The starting design is a 92-residue minibinder that lays two helices against a largely helical transmembrane protein from Undibacterium. Nothing here has been measured, and all structures and effects on binding are computed predictions.

Target: MSSSWDSNSPVRPLTSMHLYFAVMYAFMSLLCLYSLYESFSKGGDELVKMLIACGIFIPWTFAHYKTSDAVEKGKTWASTASYILATPLLFAFPIGTFFGVRMMSHASKLKQE

Starting design: MSLKEVKGIVAYLKARIFLTEVSMEMVQRAIDKLEKSGIAGTPPAKGFLAFLNFLYADLEASLKFLEALLEIMEEEEEEEEEEEEEEEEEEA

In silico complex, binder last:
């Protein structure tokens, strides 16, 4: 029942989950940048739409990457950031919801020392 | 829940629906471009196409969930607005 080695540590799974989402959001960010490039020729509502999407995906990608690094390094804010980044995943039913709950679980263990 | 909290959730759901729809559009464009490319028949391209189709389906499932949740929350918002108005009228 008691933990042994790193098998029960939340650091490795939480770091891995953040990296997975950083890669997925980086992919979406690349799609968004390409779509933004194309939208310059169309202008108007299309351009605004893609600017908004880029303004969300790109910082979110960076946030996951930095939080993964923070978890690995034991930064004090890593647990809080993990909760914040996990909350939107709950609304991405069904796959996102599952991983969001798991991320919050690991973040809670990390906060407990 | 308070009316302020319900309005916040409604606004968030609308923003998520917008982002999900944009994401589906971007994925669809990527699918279309890959299918039209000269490499569409190669094994790496077929694998990537399968991934994109799966991603689109996942986004569509999330969109339907969000739309259902938004409908529920908009009904709650209307009920809370009616209750708040009734309380104000009774106090006057």
């Amino acid at each position: 029942m008691s933990s042994s080695w790193d098998s029960n540590s939340p650091v490795r799974p939480l770091t891995s989950m953040h990296l997975y989402f950083a890669v997925m959001y980086a992919f979406m960010s690349l799609l968004c940048l390409y779509s933004l490039y194309e939208s310059f020729s169309k202008g108007g509502d299309e351009l605004v739409k893609m600017l908004i999407a880029c303004g969300i995906f790109i910082p979110w990608t960076f946030a996951h990457y930095k939080t993964s690094d923070a978890v690995e390094k034991g930064k004090t804010w890593a647990s809080t950031a993990s909760y914040i980044l996990a909350t939107p995943l709950l609304f991405a039913f069904p796959i996102g919801t599952f991983f969001g709950v798991r991320m919050m679980s690991h973040a809670s263990k990390l906060k407990q020392e | 829940m308070s009316l302020k909290e319900v309005k916040g959730i409604v606004a968030y759901l609308k923003a998520r629906i917008f982002l999900t729809e944009v994401s589906m559009e971007m994925v669809q464009r990527a699918i279309d471009k890959l299918e039209k490319s000269g490499i569409a028949g190669t094994p790496p391209a077929k694998g990537f196409l399968a991934f994109l189709n799966f991603l689109y389906a996942d986004l569509e499932a999330s969109l339907k969930f969000l739309e259902a949740l938004l409908e529920i929350m908009e009904e709650e918002e209307e009920e809370e607005e009616e209750e708040e108005e009734e309380e104000e009228e009774e106090e006057a």

The binder's first helix rests Phe18, Leu19, Val22 and Met26 on a mostly hydrophobic face that includes target Met50, Ile52, Ile56 and Phe57. Beside it, binder Glu25, Arg29 and Lys33 form salt bridges with target Lys49, Glu46 and Glu38, respectively. The second helix runs from target Phe27 to the loop at Ala92 and Phe93, and both helices touch target Phe91. Each variant is compared with the template, the best design so far, which is initially this one.

With arginine 16 to glutamine, lysine 33 to leucine and leucine 52 to phenylalanine, predicted binding is greatly reduced. Gln16 keeps the hydrogen bond to the backbone of target Pro88, and Phe52 still meets target Phe27. Leu33 stays against target Tyr34 but cannot pair with Glu38, which binder Arg29 takes up instead. The lost charge may matter, though the substitutions cannot be separated.

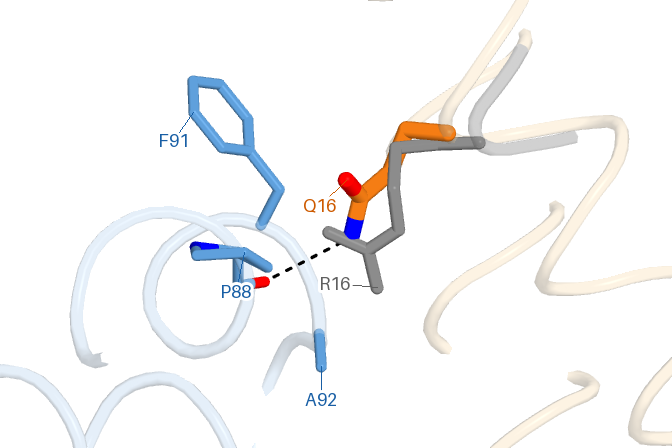
Arginine 16 to glutamine near target Pro88, Phe91 and Ala92, with the old side chain gray, the new one orange and target residues blue. Here and below, any dashes link polar atoms that lie close in one sampled model; the description keeps to bonds found in a majority of the models.

Serine 62 to glutamine leaves predicted binding essentially unchanged. The longer side chain still touches target Ala92 but gives up the hydrogen bond to the Phe93 backbone, so that bond appears dispensable. The template stays.

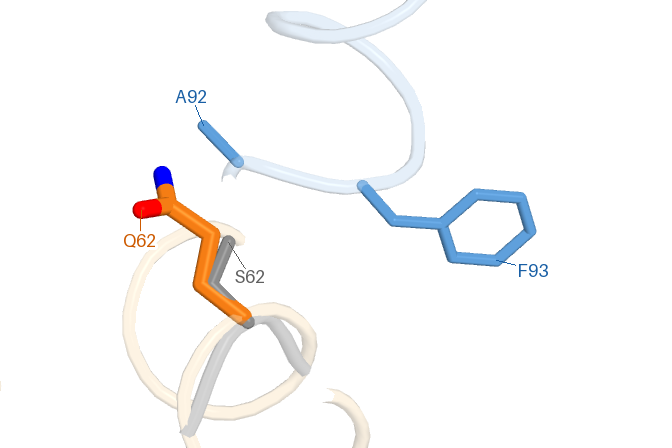
Serine 62 to glutamine beside target Ala92 and Phe93.

Leucine 66 to phenylalanine sharply reduces predicted binding. The leucine lies against target Phe91, whereas the variant cannot be placed reliably on the target. A rigid ring may be too bulky for this spot.

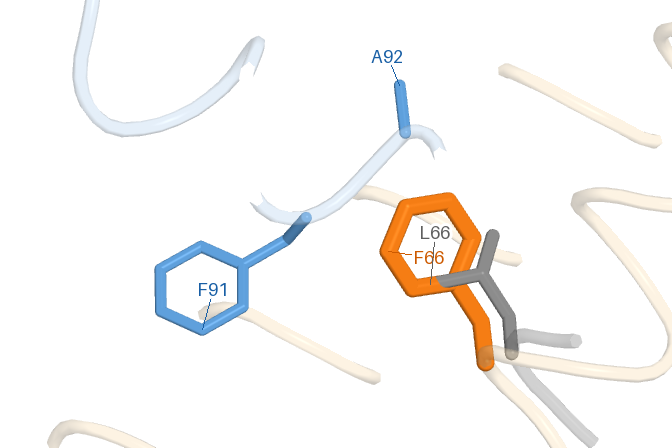
Leucine 66 to phenylalanine beside target Phe91 and Ala92.

When lysine 33 to asparagine, leucine 52 to methionine and aspartate 58 to glutamate are combined, predicted binding is reduced. Asn33 trades the salt bridge for hydrogen bonds to target Tyr34 and Glu38. Met52 reaches target Leu31 as well as Phe27, and Glu58 adds contact with target Pro94 and a hydrogen bond to the Ile95 backbone. These gains may not make up for the missing charge, or for the contacts lost by binder Met26 and Val27.

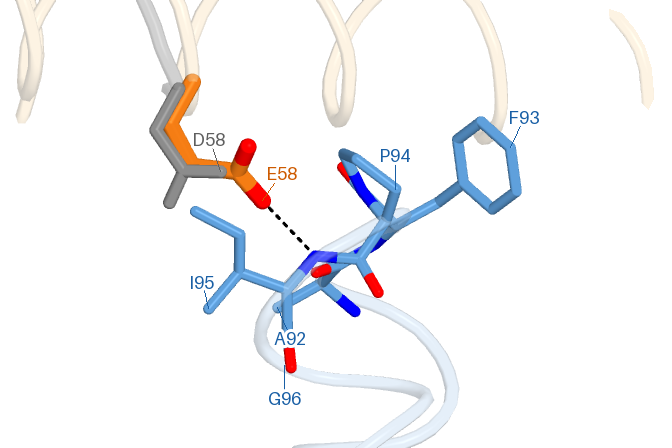
Aspartate 58 to glutamate beside the target stretch from Ala92 to Gly96.

Lysine 33 to valine, on its own, greatly reduces predicted binding and leaves the binder's placement uncertain. Lysine can lay its long chain on target Tyr34 while offering a positive charge to Glu38. Short, neutral valine lacks that reach and charge, and its branched shape is less suited to a helix.

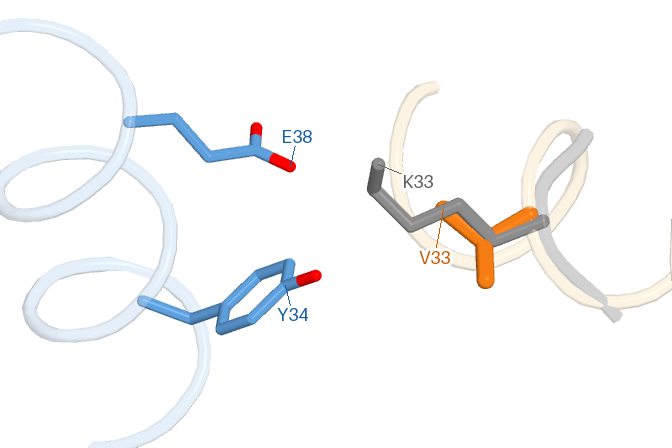
Lysine 33 to valine near target Tyr34 and Glu38, with the variant laid onto the template's pose.

Predicted binding is also much reduced by serine 23 to leucine. The serine only grazes target Met28 and Phe57, and with leucine no dependable arrangement emerges. The gap is probably too tight for the larger side chain.

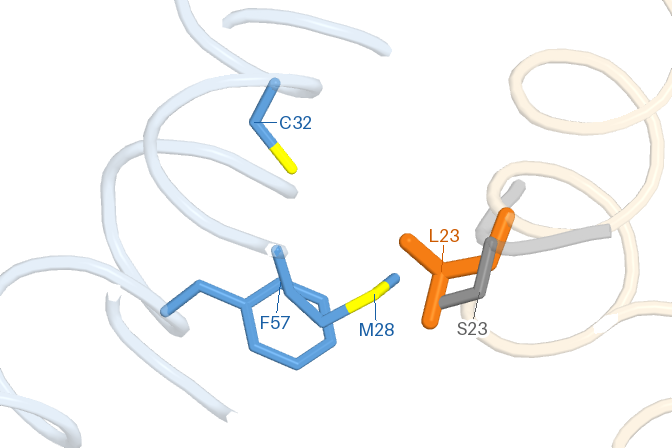
Serine 23 to leucine near target Met28, Cys32 and Phe57.

Methionine 26 to alanine improves predicted binding. The methionine lies against target Leu31, Cys32, Ser35, Met50 and Phe57, while alanine only brushes the surface. The binder shifts, bringing its Val22 onto target Ile52 and Ala53 and its Ser23 onto Phe57. Binder Tyr12 and Leu13 leave target Phe91, and Arg16 loses its hydrogen bond to Pro88. Removing bulk seems to let the first helix seat better, and this variant becomes the template.

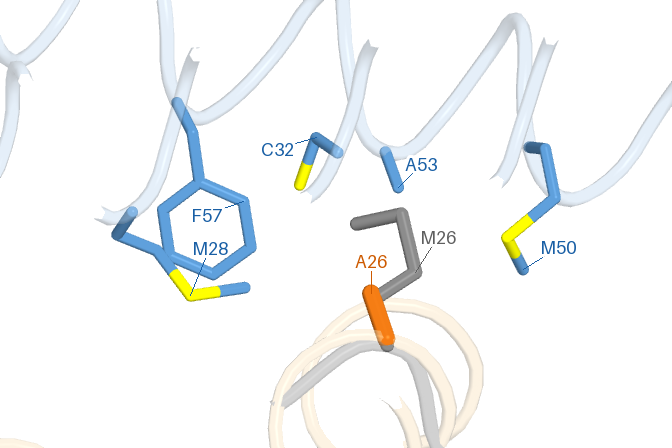
Methionine 26 to alanine among target Met28, Cys32, Met50, Ala53 and Phe57, with the old binder laid onto the new pose.

Together, leucine 19 to isoleucine, phenylalanine 51 to tyrosine and leucine 52 to methionine leave predicted binding greatly reduced. In the template, Leu19 touches target Ile56, Phe51 sits on target Phe21, Met24 and Tyr25, and Leu52 meets target Met28. New shapes or an added hydroxyl could disturb this packing, but the variant's position is too uncertain to show a cause.

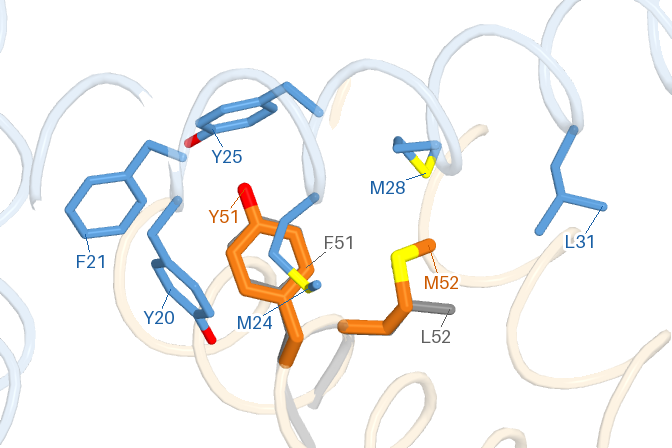
Phenylalanine 51 to tyrosine and leucine 52 to methionine near target Phe21, Met24, Tyr25 and Met28, with the variant laid onto the template's pose.

For glutamate 25 to tyrosine, predicted binding is about the same. The salt bridge to target Lys49 gives way to a hydrogen bond with Glu46 and packing against Glu46, Lys49 and Met50. The exchange appears even, and the template keeps glutamate.

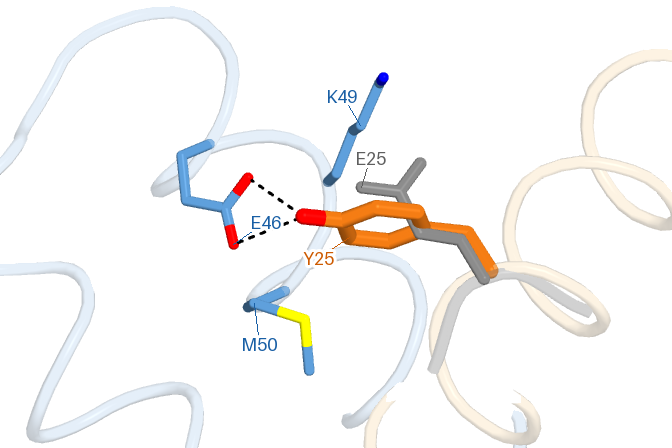
Glutamate 25 to tyrosine beside target Glu46, Lys49 and Met50.

Combining glutamate 25 to glutamine, phenylalanine 51 to leucine and phenylalanine 54 to isoleucine reduces predicted binding by a wide margin. Gln25 loses the bridge to target Lys49. Neither Leu51 nor Ile54 keeps a steady contact, vacating the target patches around Met24 and around Leu89, Ala92 and Gly96. The binder shifts and regains contacts with target Phe91, which apparently do not offset the combined losses.

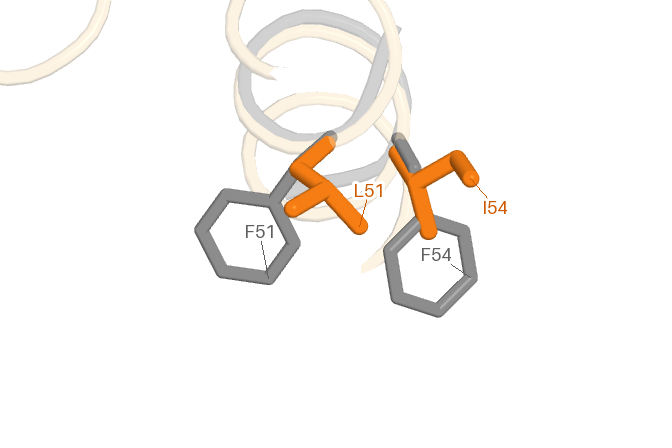
Phenylalanine 54 to isoleucine and phenylalanine 51 to leucine, with the old binder laid onto the new pose and no target residue close enough to draw.

A variant with alanine 26 to methionine, alanine 30 to valine and lysine 33 to leucine has far weaker predicted binding and no reliable placement. It restores bulk at position 26, enlarges the residue facing target Met28 and Leu31, and removes the charge paired with target Glu38. Crowding and the lost salt bridge could both contribute.

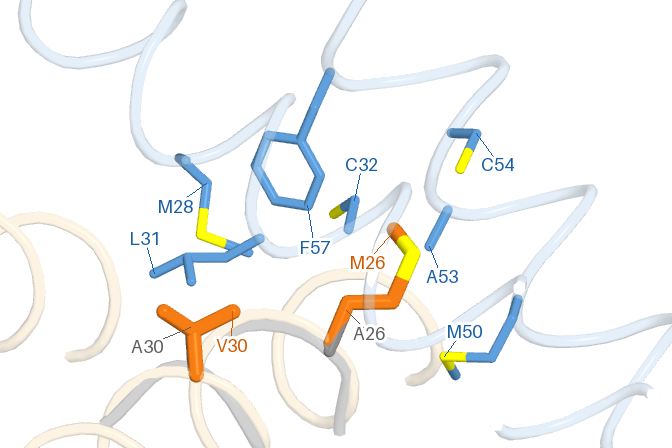
Alanine 26 to methionine and alanine 30 to valine near target Met28, Leu31, Cys32 and Phe57, with the variant laid onto the template's pose.

Arginine 29 to lysine, alanine 30 to lysine and phenylalanine 54 to tryptophan together greatly reduce predicted binding, and the complex is poorly defined. Lys29 retains the charge that arginine offers target Glu46. However, Lys30 brings a long, charged chain to a position facing hydrophobic target Met28 and Leu31, and Trp54 needs more room near target Leu89 and Ala92. Which matters most is unresolved.

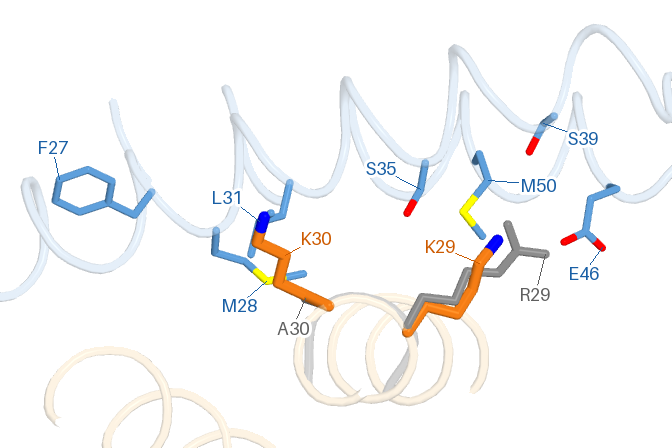
Arginine 29 to lysine and alanine 30 to lysine near target Met28, Leu31, Glu46 and Met50, with the variant laid onto the template's pose.

With serine 23 to valine, arginine 29 to valine and leucine 52 to phenylalanine, predicted binding is markedly reduced. Val23 keeps the contact with target Phe57, and Phe52 spreads from target Met28 onto Phe27 and Leu31. Val29 loses both the salt bridge to target Glu46 and the packing on Met50. That loss is a plausible cause, though binder Leu19 also leaves target Ile56.

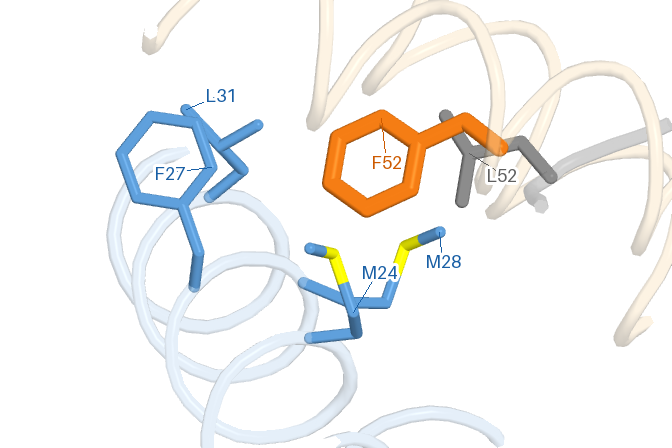
Leucine 52 to phenylalanine among target Met24, Phe27, Met28 and Leu31.

With arginine 16 to leucine, leucine 34 to valine and leucine 66 to glutamine, predicted binding is improved. None of the replaced residues holds a steady contact in the template, and Val34 makes none either. The binder shifts so that Leu16 and Gln66 both lie against target Phe91, with Gln66 also hydrogen bonding to its backbone. Binder Tyr12 and Leu13 return to Phe91, while Ser23 and Val27 leave target Phe57. Enclosing the Phe91 ring may account for the gain, and all three substitutions enter the template.

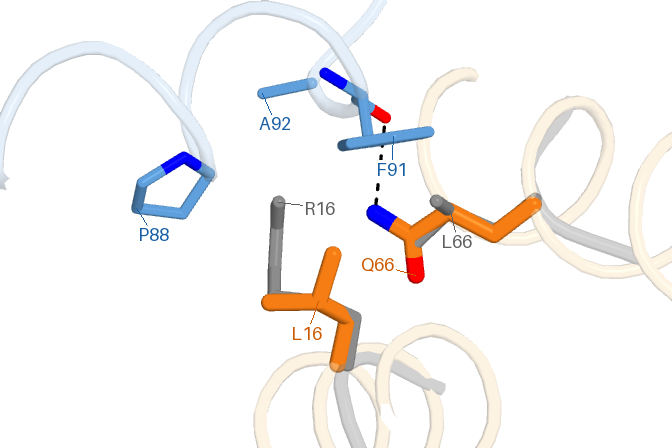
Leucine 66 to glutamine and arginine 16 to leucine near target Pro88, Phe91 and Ala92, with the old binder laid onto the new pose.

Phenylalanine 51 to asparagine leaves predicted binding effectively unchanged. The ring's contacts with target Met24 and Phe27 disappear and asparagine supplies no steady replacement, so this packing seems to add little in the present pose. The template keeps phenylalanine.

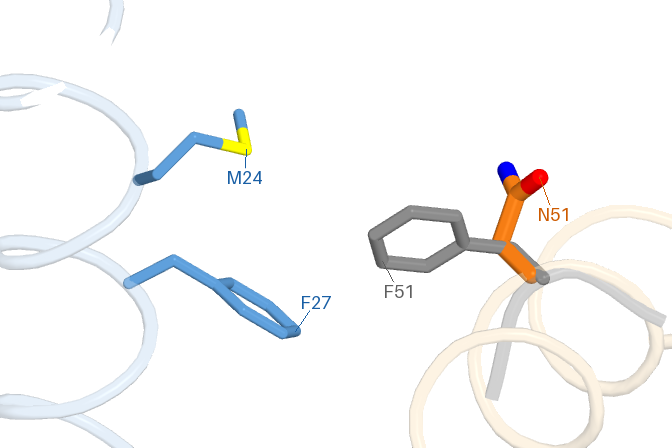
Phenylalanine 51 to asparagine near target Met24 and Phe27.

Reverting leucine 16 to arginine reduces predicted binding. Arginine only skims target Pro88, Phe91 and Ala92, where leucine rests on Phe91, and binder Tyr12 loses target Thr87. This isolates a contribution from Leu16, probably because a nonpolar side chain suits the ring's surroundings better. Leucine is retained.

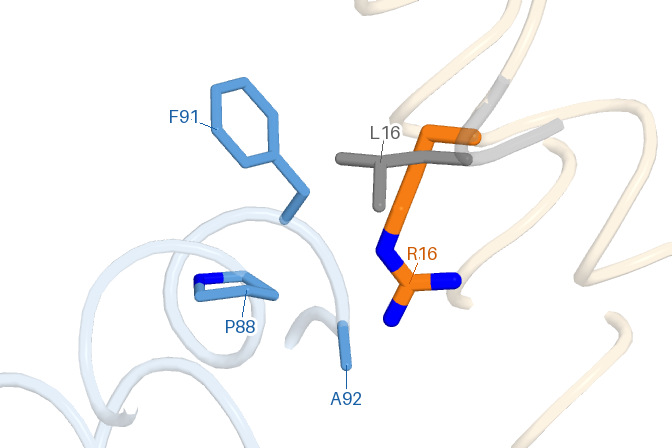
Leucine 16 to arginine near target Pro88, Phe91 and Ala92.

The best design overall carries arginine 16 to leucine, methionine 26 to alanine, leucine 34 to valine and leucine 66 to glutamine. Its predicted binding is greatly improved over the start, and its interface is modelled with confidence.

Final design: MSLKEVKGIVAYLKALIFLTEVSMEAVQRAIDKVEKSGIAGTPPAKGFLAFLNFLYADLEASLKFQEALLEIMEEEEEEEEEEEEEEEEEEA

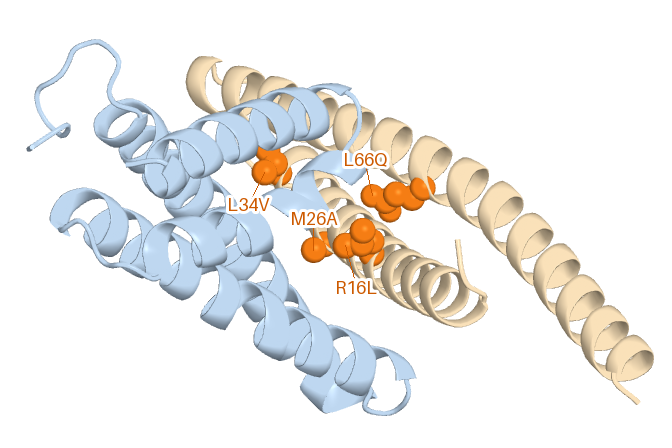
The final complex, with the target pale blue, the binder pale orange and the side chains that differ from the start as orange spheres.

Against this target, the predictions favor a hydrophobic cluster around target Phe91, formed by binder Tyr12, Leu13, Leu16, Phe65 and Leu69. Leucine is preferred to arginine at 16. Glutamine at 66 adds a backbone hydrogen bond, though it is not tested alone, while phenylalanine there fares poorly. Binder Phe18, Leu19 and Val22 cover the face around target Ile52 and Ile56, and Phe48, Leu52 and Leu55 cover target Phe27.

Along the first helix, the predictions favor small side chains at binder positions 23 and 26, and probably 30. They also favor long, positive ones facing target Glu38 and Glu46, with direct evidence for Lys33 and support from combined substitutions for Arg29. Binder positions 25, 51 and 62 each tolerate a quite different residue. The main things to avoid are crowding the close-fitting positions and giving up the positive charges, even in exchange for extra contacts elsewhere.